Mutating a minibinder against a Bacillales acylphosphatase

The starting design is a 90-residue minibinder that lays its beta strands across helices of an acylphosphatase from Bacillales. Every structure and binding outcome here is a computed prediction, with no measured affinity behind it.

Target sequence: MVRKKVTFSGRVQKVGFRLEIYCISQRMKLTGWVKNLKDGSVEAELQGEESQIYFLVNCMQSLKRASVKKMTITELPISEGEENFTIVG

Starting design: MLRLTIKVLSKKGLLGSKREIESAGVFAGDGLAFAKASDIKNERKFYKKLKKVFPNIKRSDVRRIAREIRRVVEENPNEKLAEAELEVPQ

Predicted complex (target, then binder):
Amino acid sequence: MVRKKVTFSGRVQKVGFRLEIYCISQRMKLTGWVKNLKDGSVEAELQGEESQIYFLVNCMQSLKRASVKKMTITELPISEGEENFTIVG
Amino acid sequence: MLRLTIKVLSKKGLLGSKREIESAGVFAGDGLAFAKASDIKNERKFYKKLKKVFPNIKRSDVRRIAREIRRVVEENPNEKLAEAELEVPQ
């Protein structure tokens, strides 16, 4: 069980990017959230099994309808008792 | 027939050799079965993972999926995430 903050930069807004993260997270039972940032990037916090988070991140980097130019990942403390994955904004 | 989309994550092996499978996701409709390399190498474990999401899947289908995972990685040596499609009976 780990928690990561991931920021995706590039052509990642208005291409179904947040919805894709949400759908994969729901199916994998990852918890956290995703939102669009004002600078055009997409920011997510993902909590769950590390190999599943890594798989999700690579799926997003390969998403053909988007163009991920930069990605950053930082470790976060676990949020105890978190049960849902939500699209915040 | 159930159409599966298979996405396979791999990494380069030691000394720049052939890619090594890390994990795979098998997608159909709203379903996603996730498996690590250790699950994929073990037919019984892989069957259990797939059966939870696709209840009509047969052991022969599991062997076909495992074979397709290996093939797509071998045929795409420069792709970290490779994709294939496979149809199985319902």

The binder's Leu9, Phe27 and Phe34 gather around target Phe55. Binder Leu32 lies against target Arg27 and Met28, and binder Leu81 against target Cys59 and Ser62. Polar links complete the site: the binder's Gly29 and Asp30 make backbone hydrogen bonds to target Arg27, its Lys36 forms a salt bridge with target Glu49, and its Lys80 hydrogen-bonds to target Tyr54 and Asn58.

All mutations are in the binder, and each variant is built on and compared with the incumbent, the best design so far.

Q: Binder Gly25 grazes target Phe55, while binder Phe34 nestles among target Met28, Ser51, Gln52 and Phe55. Should we expect G25M+F34K to improve the binder?

A: No, expect a steep decline. The variant has no reliable placement on the target. A charged lysine probably suits the partly greasy site of Phe34 poorly, though the added bulk at 25 may also matter.

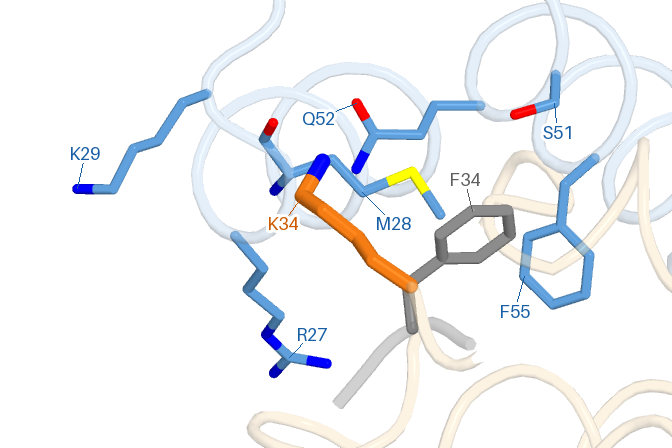
F34K overlaid on the earlier pose near target Met28, Gln52 and Phe55, with the old side chain gray, the new one orange and target residues blue. These views use one predicted model apiece and draw its polar contacts as dashes; the text counts only contacts that most of the models share.

Q: Binder Leu9, on the first strand, rests against target Tyr54, Phe55 and Asn58. Does L9G weaken predicted binding?

A: No, it strengthens it greatly, and this variant becomes the incumbent. Gly9 only brushes Asn58, but binder Lys7 now reaches Phe55 and binder Leu81 reaches Asn58, while binder Lys80 loses its hydrogen bond to Asn58. Removing the side chain may let these neighbors settle differently, which need not mean that leucine itself is unsuitable.

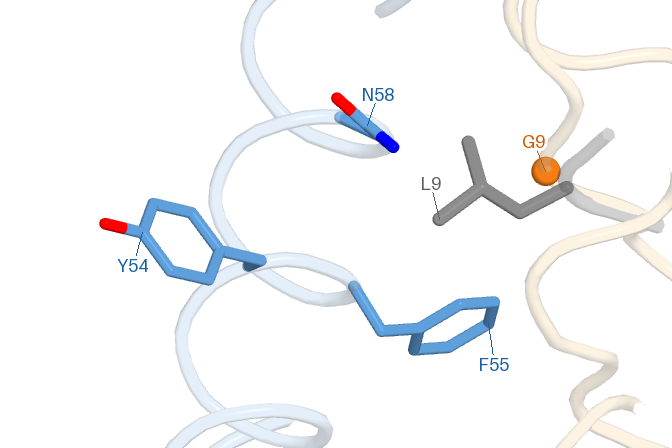
L9G beside target Tyr54, Phe55 and Asn58.

Q: Binder Asp30, in a loop, now barely meets target Arg27, and binder Leu32 leans on Arg27 and Met28. With D30E+L32Y, would the binder hold the target more firmly?

A: No, far less firmly in the model, which finds no dependable pose. Glutamate keeps the charge at 30, so the bulky tyrosine is the likelier culprit, but the two are not separated.

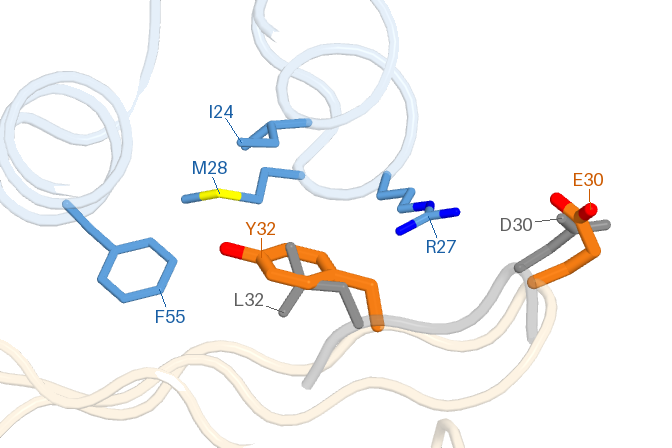
D30E+L32Y overlaid on the earlier pose near target Ile24, Arg27 and Met28.

Q: Binder Glu22 skims target Asn58, and binder Leu32 contacts target Arg27 and Met28. Does E22D+L32I outperform the incumbent at binding?

A: No, it is predicted to underperform badly, and its docking is uncertain. Both mutations are conservative, but isoleucine branches nearer the backbone and may not reproduce leucine's fit.

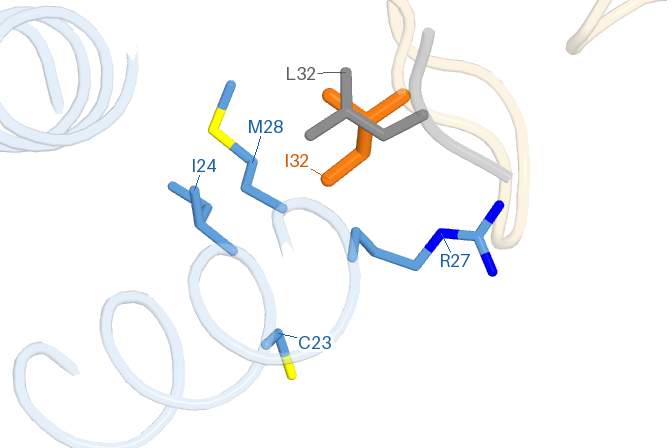
L32I beside target Ile24, Arg27 and Met28.

Q: Binder Glu22, on the second strand, has only that light touch on target Asn58. In which direction does E22L push predicted binding?

A: Nowhere; it stays about level, and the incumbent remains. Leu22 makes no lasting contact with the target, suggesting that this edge position contributes little.

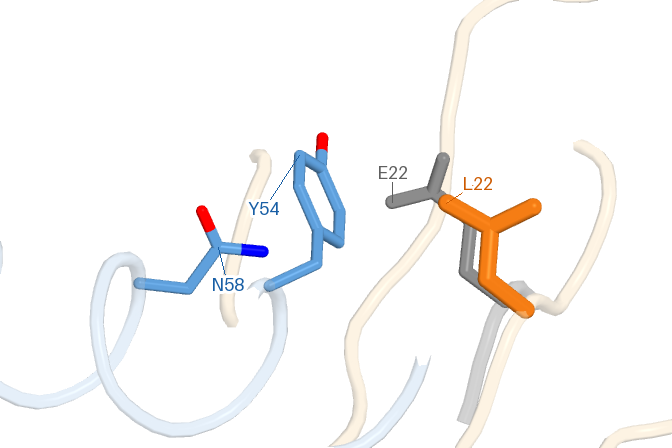
E22L near target Tyr54 and Asn58.

Q: Binder Lys7 lies along target Phe55, and binder Leu32 against target Arg27 and Met28. Would K7I+L32H hurt how the binder sticks?

A: Yes, it is predicted to hurt severely, leaving no clear binding arrangement. Histidine is more polar than leucine and may match Met28 poorly, while isoleucine lacks lysine's reach. Either could be responsible.

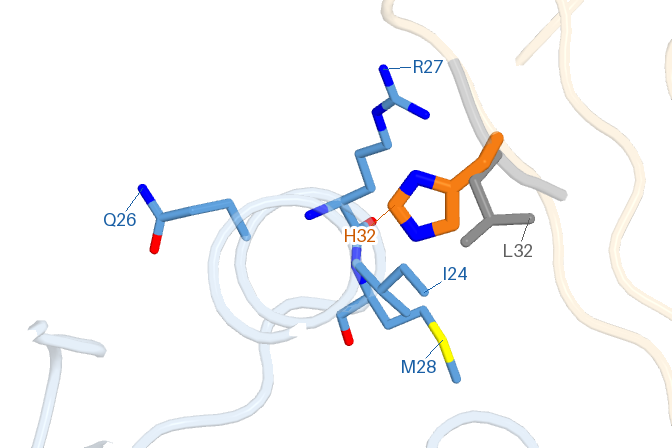
L32H overlaid on the earlier pose near target Ile24, Arg27 and Met28.

Q: Binder Phe27 and Phe34 both press on target Phe55, with Phe34 also meeting Met28, Ser51 and Gln52. If we introduce F27M+F34M, should we expect an improvement?

A: No, expect a large decline, with no trustworthy pose. Methionine is still hydrophobic, so the loss suggests that the shape of one or both flat rings matters.

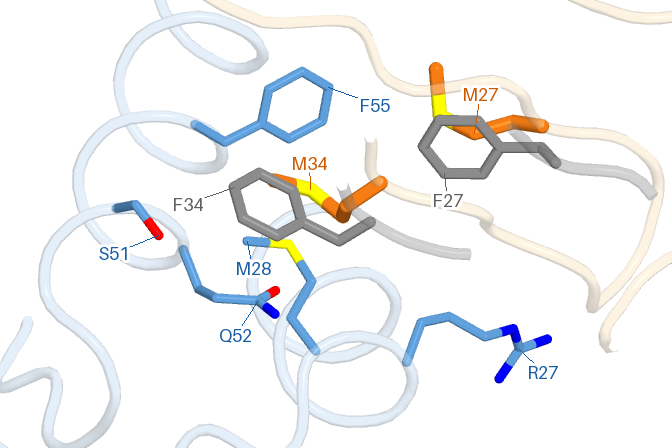
F27M+F34M beside target Met28, Ser51, Gln52 and Phe55.

Q: Binder Ser23 just touches target Phe55, and binder Leu32 sits against target Arg27 and Met28. Does S23D+L32Y weaken predicted binding?

A: Yes, sharply, and the model cannot place the variant with confidence. Tyrosine at 32 has now fared badly with different partners, which raises suspicion of it, although a charge near Phe55 could also be costly.

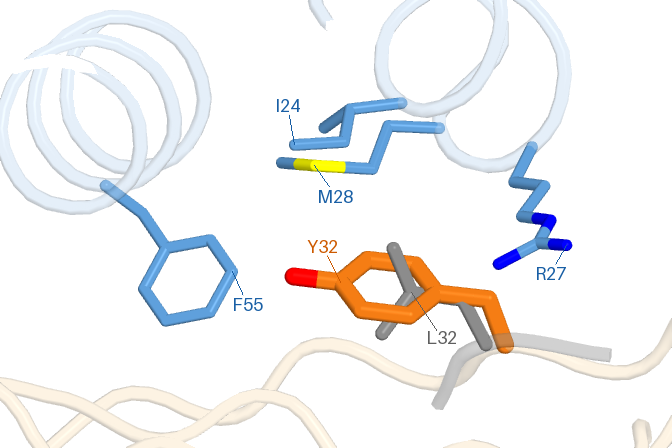
L32Y overlaid on the earlier pose near target Ile24, Arg27, Met28 and Phe55.

Q: Binder Leu81, on the fourth strand, covers target Asn58, Cys59 and Ser62. Would L81N give a firmer hold?

A: No, the predicted hold is far looser, and no convincing complex emerges. This lone mutation shows that position 81 matters. Asparagine is near leucine in size but polar, so the spot around Cys59 probably favors a nonpolar cover.

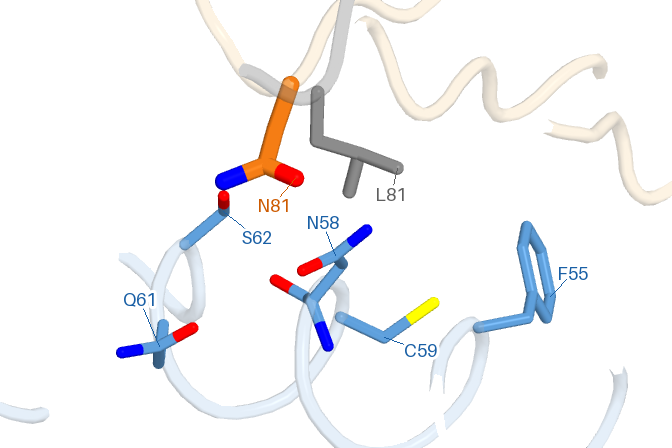
L81N overlaid on the earlier pose near target Asn58, Cys59 and Ser62.

Q: Binder Phe34, on the third strand, spans target Met28, Ser51, Gln52 and Phe55. Does F34M by itself outperform the incumbent?

A: No, it falls far short in the prediction and lacks a settled pose. Losing this ring is therefore enough to account for the F27M+F34M result. A flexible methionine presumably cannot fill the space between the target's helices as a broad, rigid ring does.

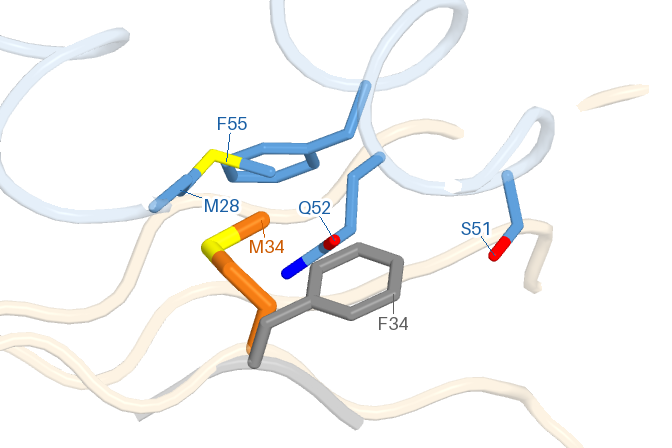
F34M overlaid on the earlier pose near target Met28, Ser51, Gln52 and Phe55.

Q: Binder Lys7 contacts target Phe55, and binder Lys36 now rests on target Ser51. Which way does K7L+K36A push predicted binding?

A: Downward, a long way, with no secure placement. The variant gives up long, positively charged side chains at both positions, and it is unclear which loss counts, or whether reach or charge matters more.

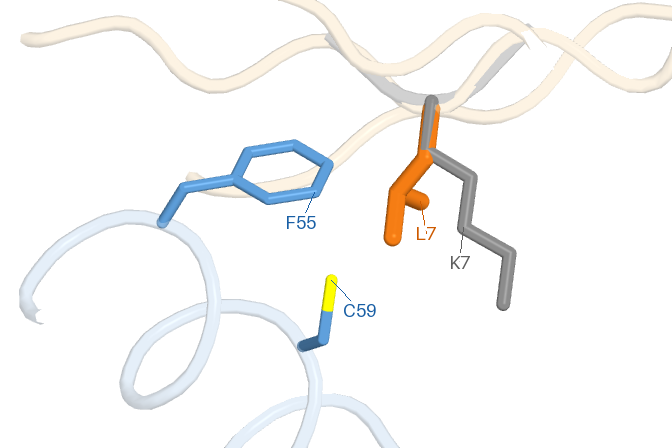
K7L overlaid on the earlier pose near target Phe55 and Cys59.

Q: Binder Phe34 sits among target Met28, Ser51, Gln52 and Phe55, and binder Leu81 by target Asn58, Cys59 and Ser62. Would F34N+L81Y hurt binding?

A: Yes, it is predicted to hurt greatly, and the pose becomes doubtful. Asparagine lacks the broad nonpolar face that 34 seems to need, so the result says little about tyrosine at 81.

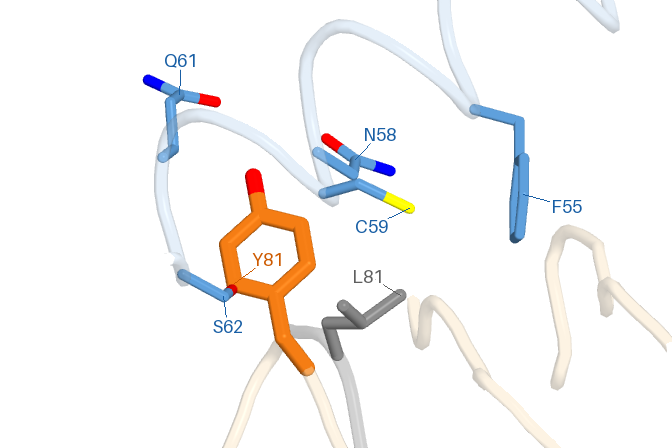
L81Y overlaid on the earlier pose near target Asn58, Cys59 and Ser62.

Q: Binder Gly25 barely reaches target Phe55, whereas binder Phe34 presses against it and its neighbors. Should we expect G25D+F34A to improve the binder?

A: No, expect a major decline, without a credible docked structure. Alanine likely leaves a hollow where the ring was, and aspartate may add an unwelcome charge near Phe55.

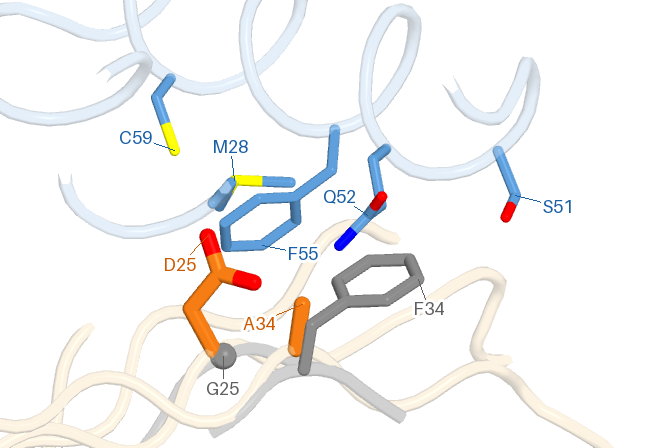
G25D+F34A overlaid on the earlier pose near target Met28, Gln52 and Phe55.

Q: The binder's loop residues Gly29 and Asp30 lightly touch target Arg27. Does G29W+D30Q weaken predicted binding?

A: Yes, by a wide margin, and where the variant sits is uncertain. Such light contacts hardly explain this. The loop may need glycine's flexibility, or the negative charge near Arg27 may matter.

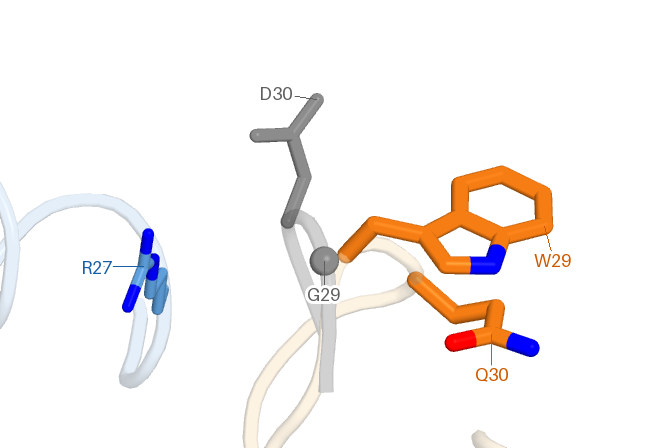
G29W+D30Q overlaid on the earlier pose near target Arg27.

Q: Binder Glu22 grazes target Asn58, and binder Phe54, in a loop, has no regular contact with the target. With E22L+F54Y, would the binder hold on more firmly?

A: Yes, more firmly in the model, and both mutations join the incumbent. Neither new side chain stays in touch with the target, so contacts do not explain the gain. Since E22L alone changed little, F54Y probably contributes, alone or together with it, perhaps through the binder's own fold.

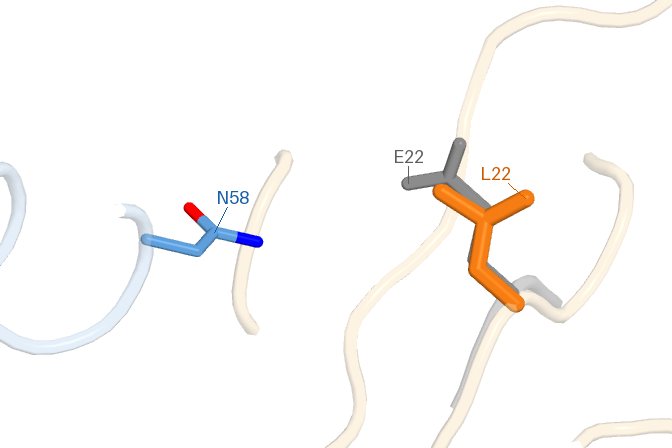
E22L near target Asn58.

Q: Binder Lys7 rests on target Phe55, and binder Leu32 on target Arg27 and Met28. Does K7M+L32F outperform the incumbent?

A: No, it is predicted to do far worse, with no well-defined pose. Every replacement of Leu32 has accompanied a large drop, which suggests a close fit to leucine's shape, though the lost charge at 7 could also be to blame.

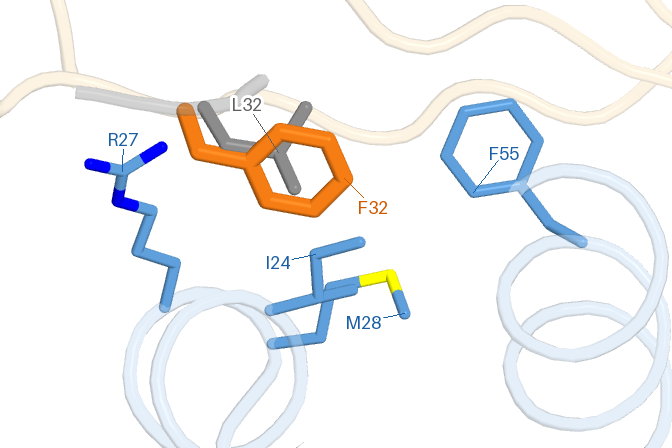
L32F overlaid on the earlier pose near target Ile24, Arg27, Met28 and Phe55.

Q: Binder Gly9 brushes target Asn58, and binder Lys80, in a loop, now hydrogen-bonds to target Gln61. In which direction does G9L+K80R push predicted binding?

A: Upward, and both mutations are kept. Leu9 again lies against Tyr54, Phe55 and Asn58, and Arg80 hydrogen-bonds to Asn58, which binder Leu81 no longer contacts. Given the earlier gain from removing Leu9, its value may depend on its surroundings, including the new arginine, but neither mutation can be credited alone.

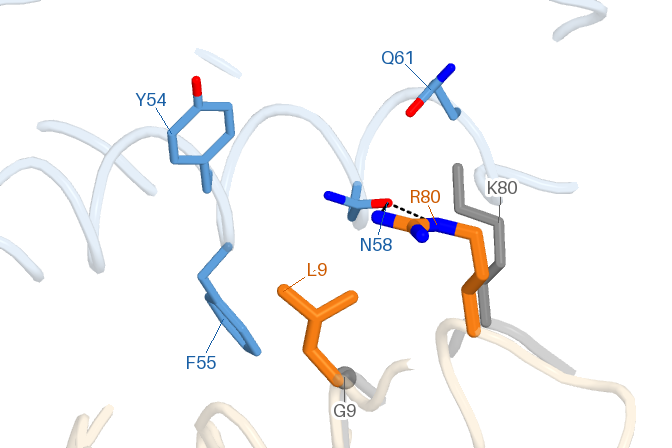
G9L+K80R beside target Tyr54, Phe55, Asn58 and Gln61.

That variant is the best overall. With Leu9 restored, it differs from the start by E22L+F54Y+K80R, and it is predicted to bind far better, through a confidently modelled interface.

Final design: MLRLTIKVLSKKGLLGSKREILSAGVFAGDGLAFAKASDIKNERKFYKKLKKVYPNIKRSDVRRIAREIRRVVEENPNERLAEAELEVPQ

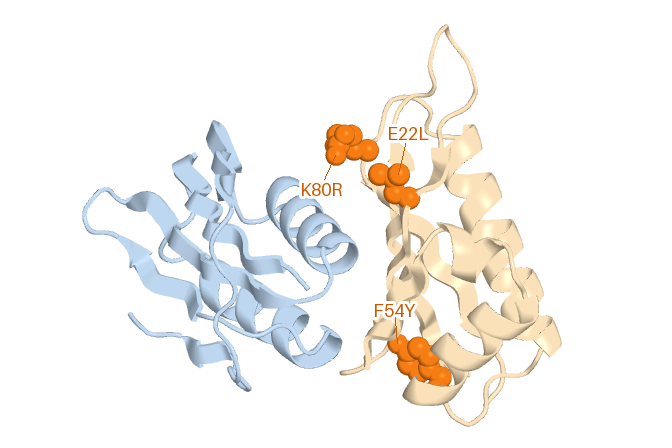
The final complex, with the target pale blue, the binder pale orange and the side chains that differ from the start as orange spheres.

The predictions favor a binder that surrounds target Phe55 and covers nearby Met28 and Cys59. The firmest evidence, from single mutations, is for an aromatic ring at binder position 34 and a nonpolar side chain such as leucine at 81. Binder Leu32, Phe27, Lys7 and Lys36 also look worth keeping, though none was changed alone. Position 9 depends on context, with leucine favored in the design that carries Arg80.

At the rim, the favored design has binder Asp30 forming a salt bridge and a backbone hydrogen bond with target Arg27, and binder Arg80 hydrogen-bonding to target Asn58. Binder positions 22 and 54, off the main contact surface, leave room for change. The predictions argue against giving up the ring at 34 or putting a polar residue at 81, and, less directly, against reshaping Leu32 or replacing the Gly29 and Asp30 pair.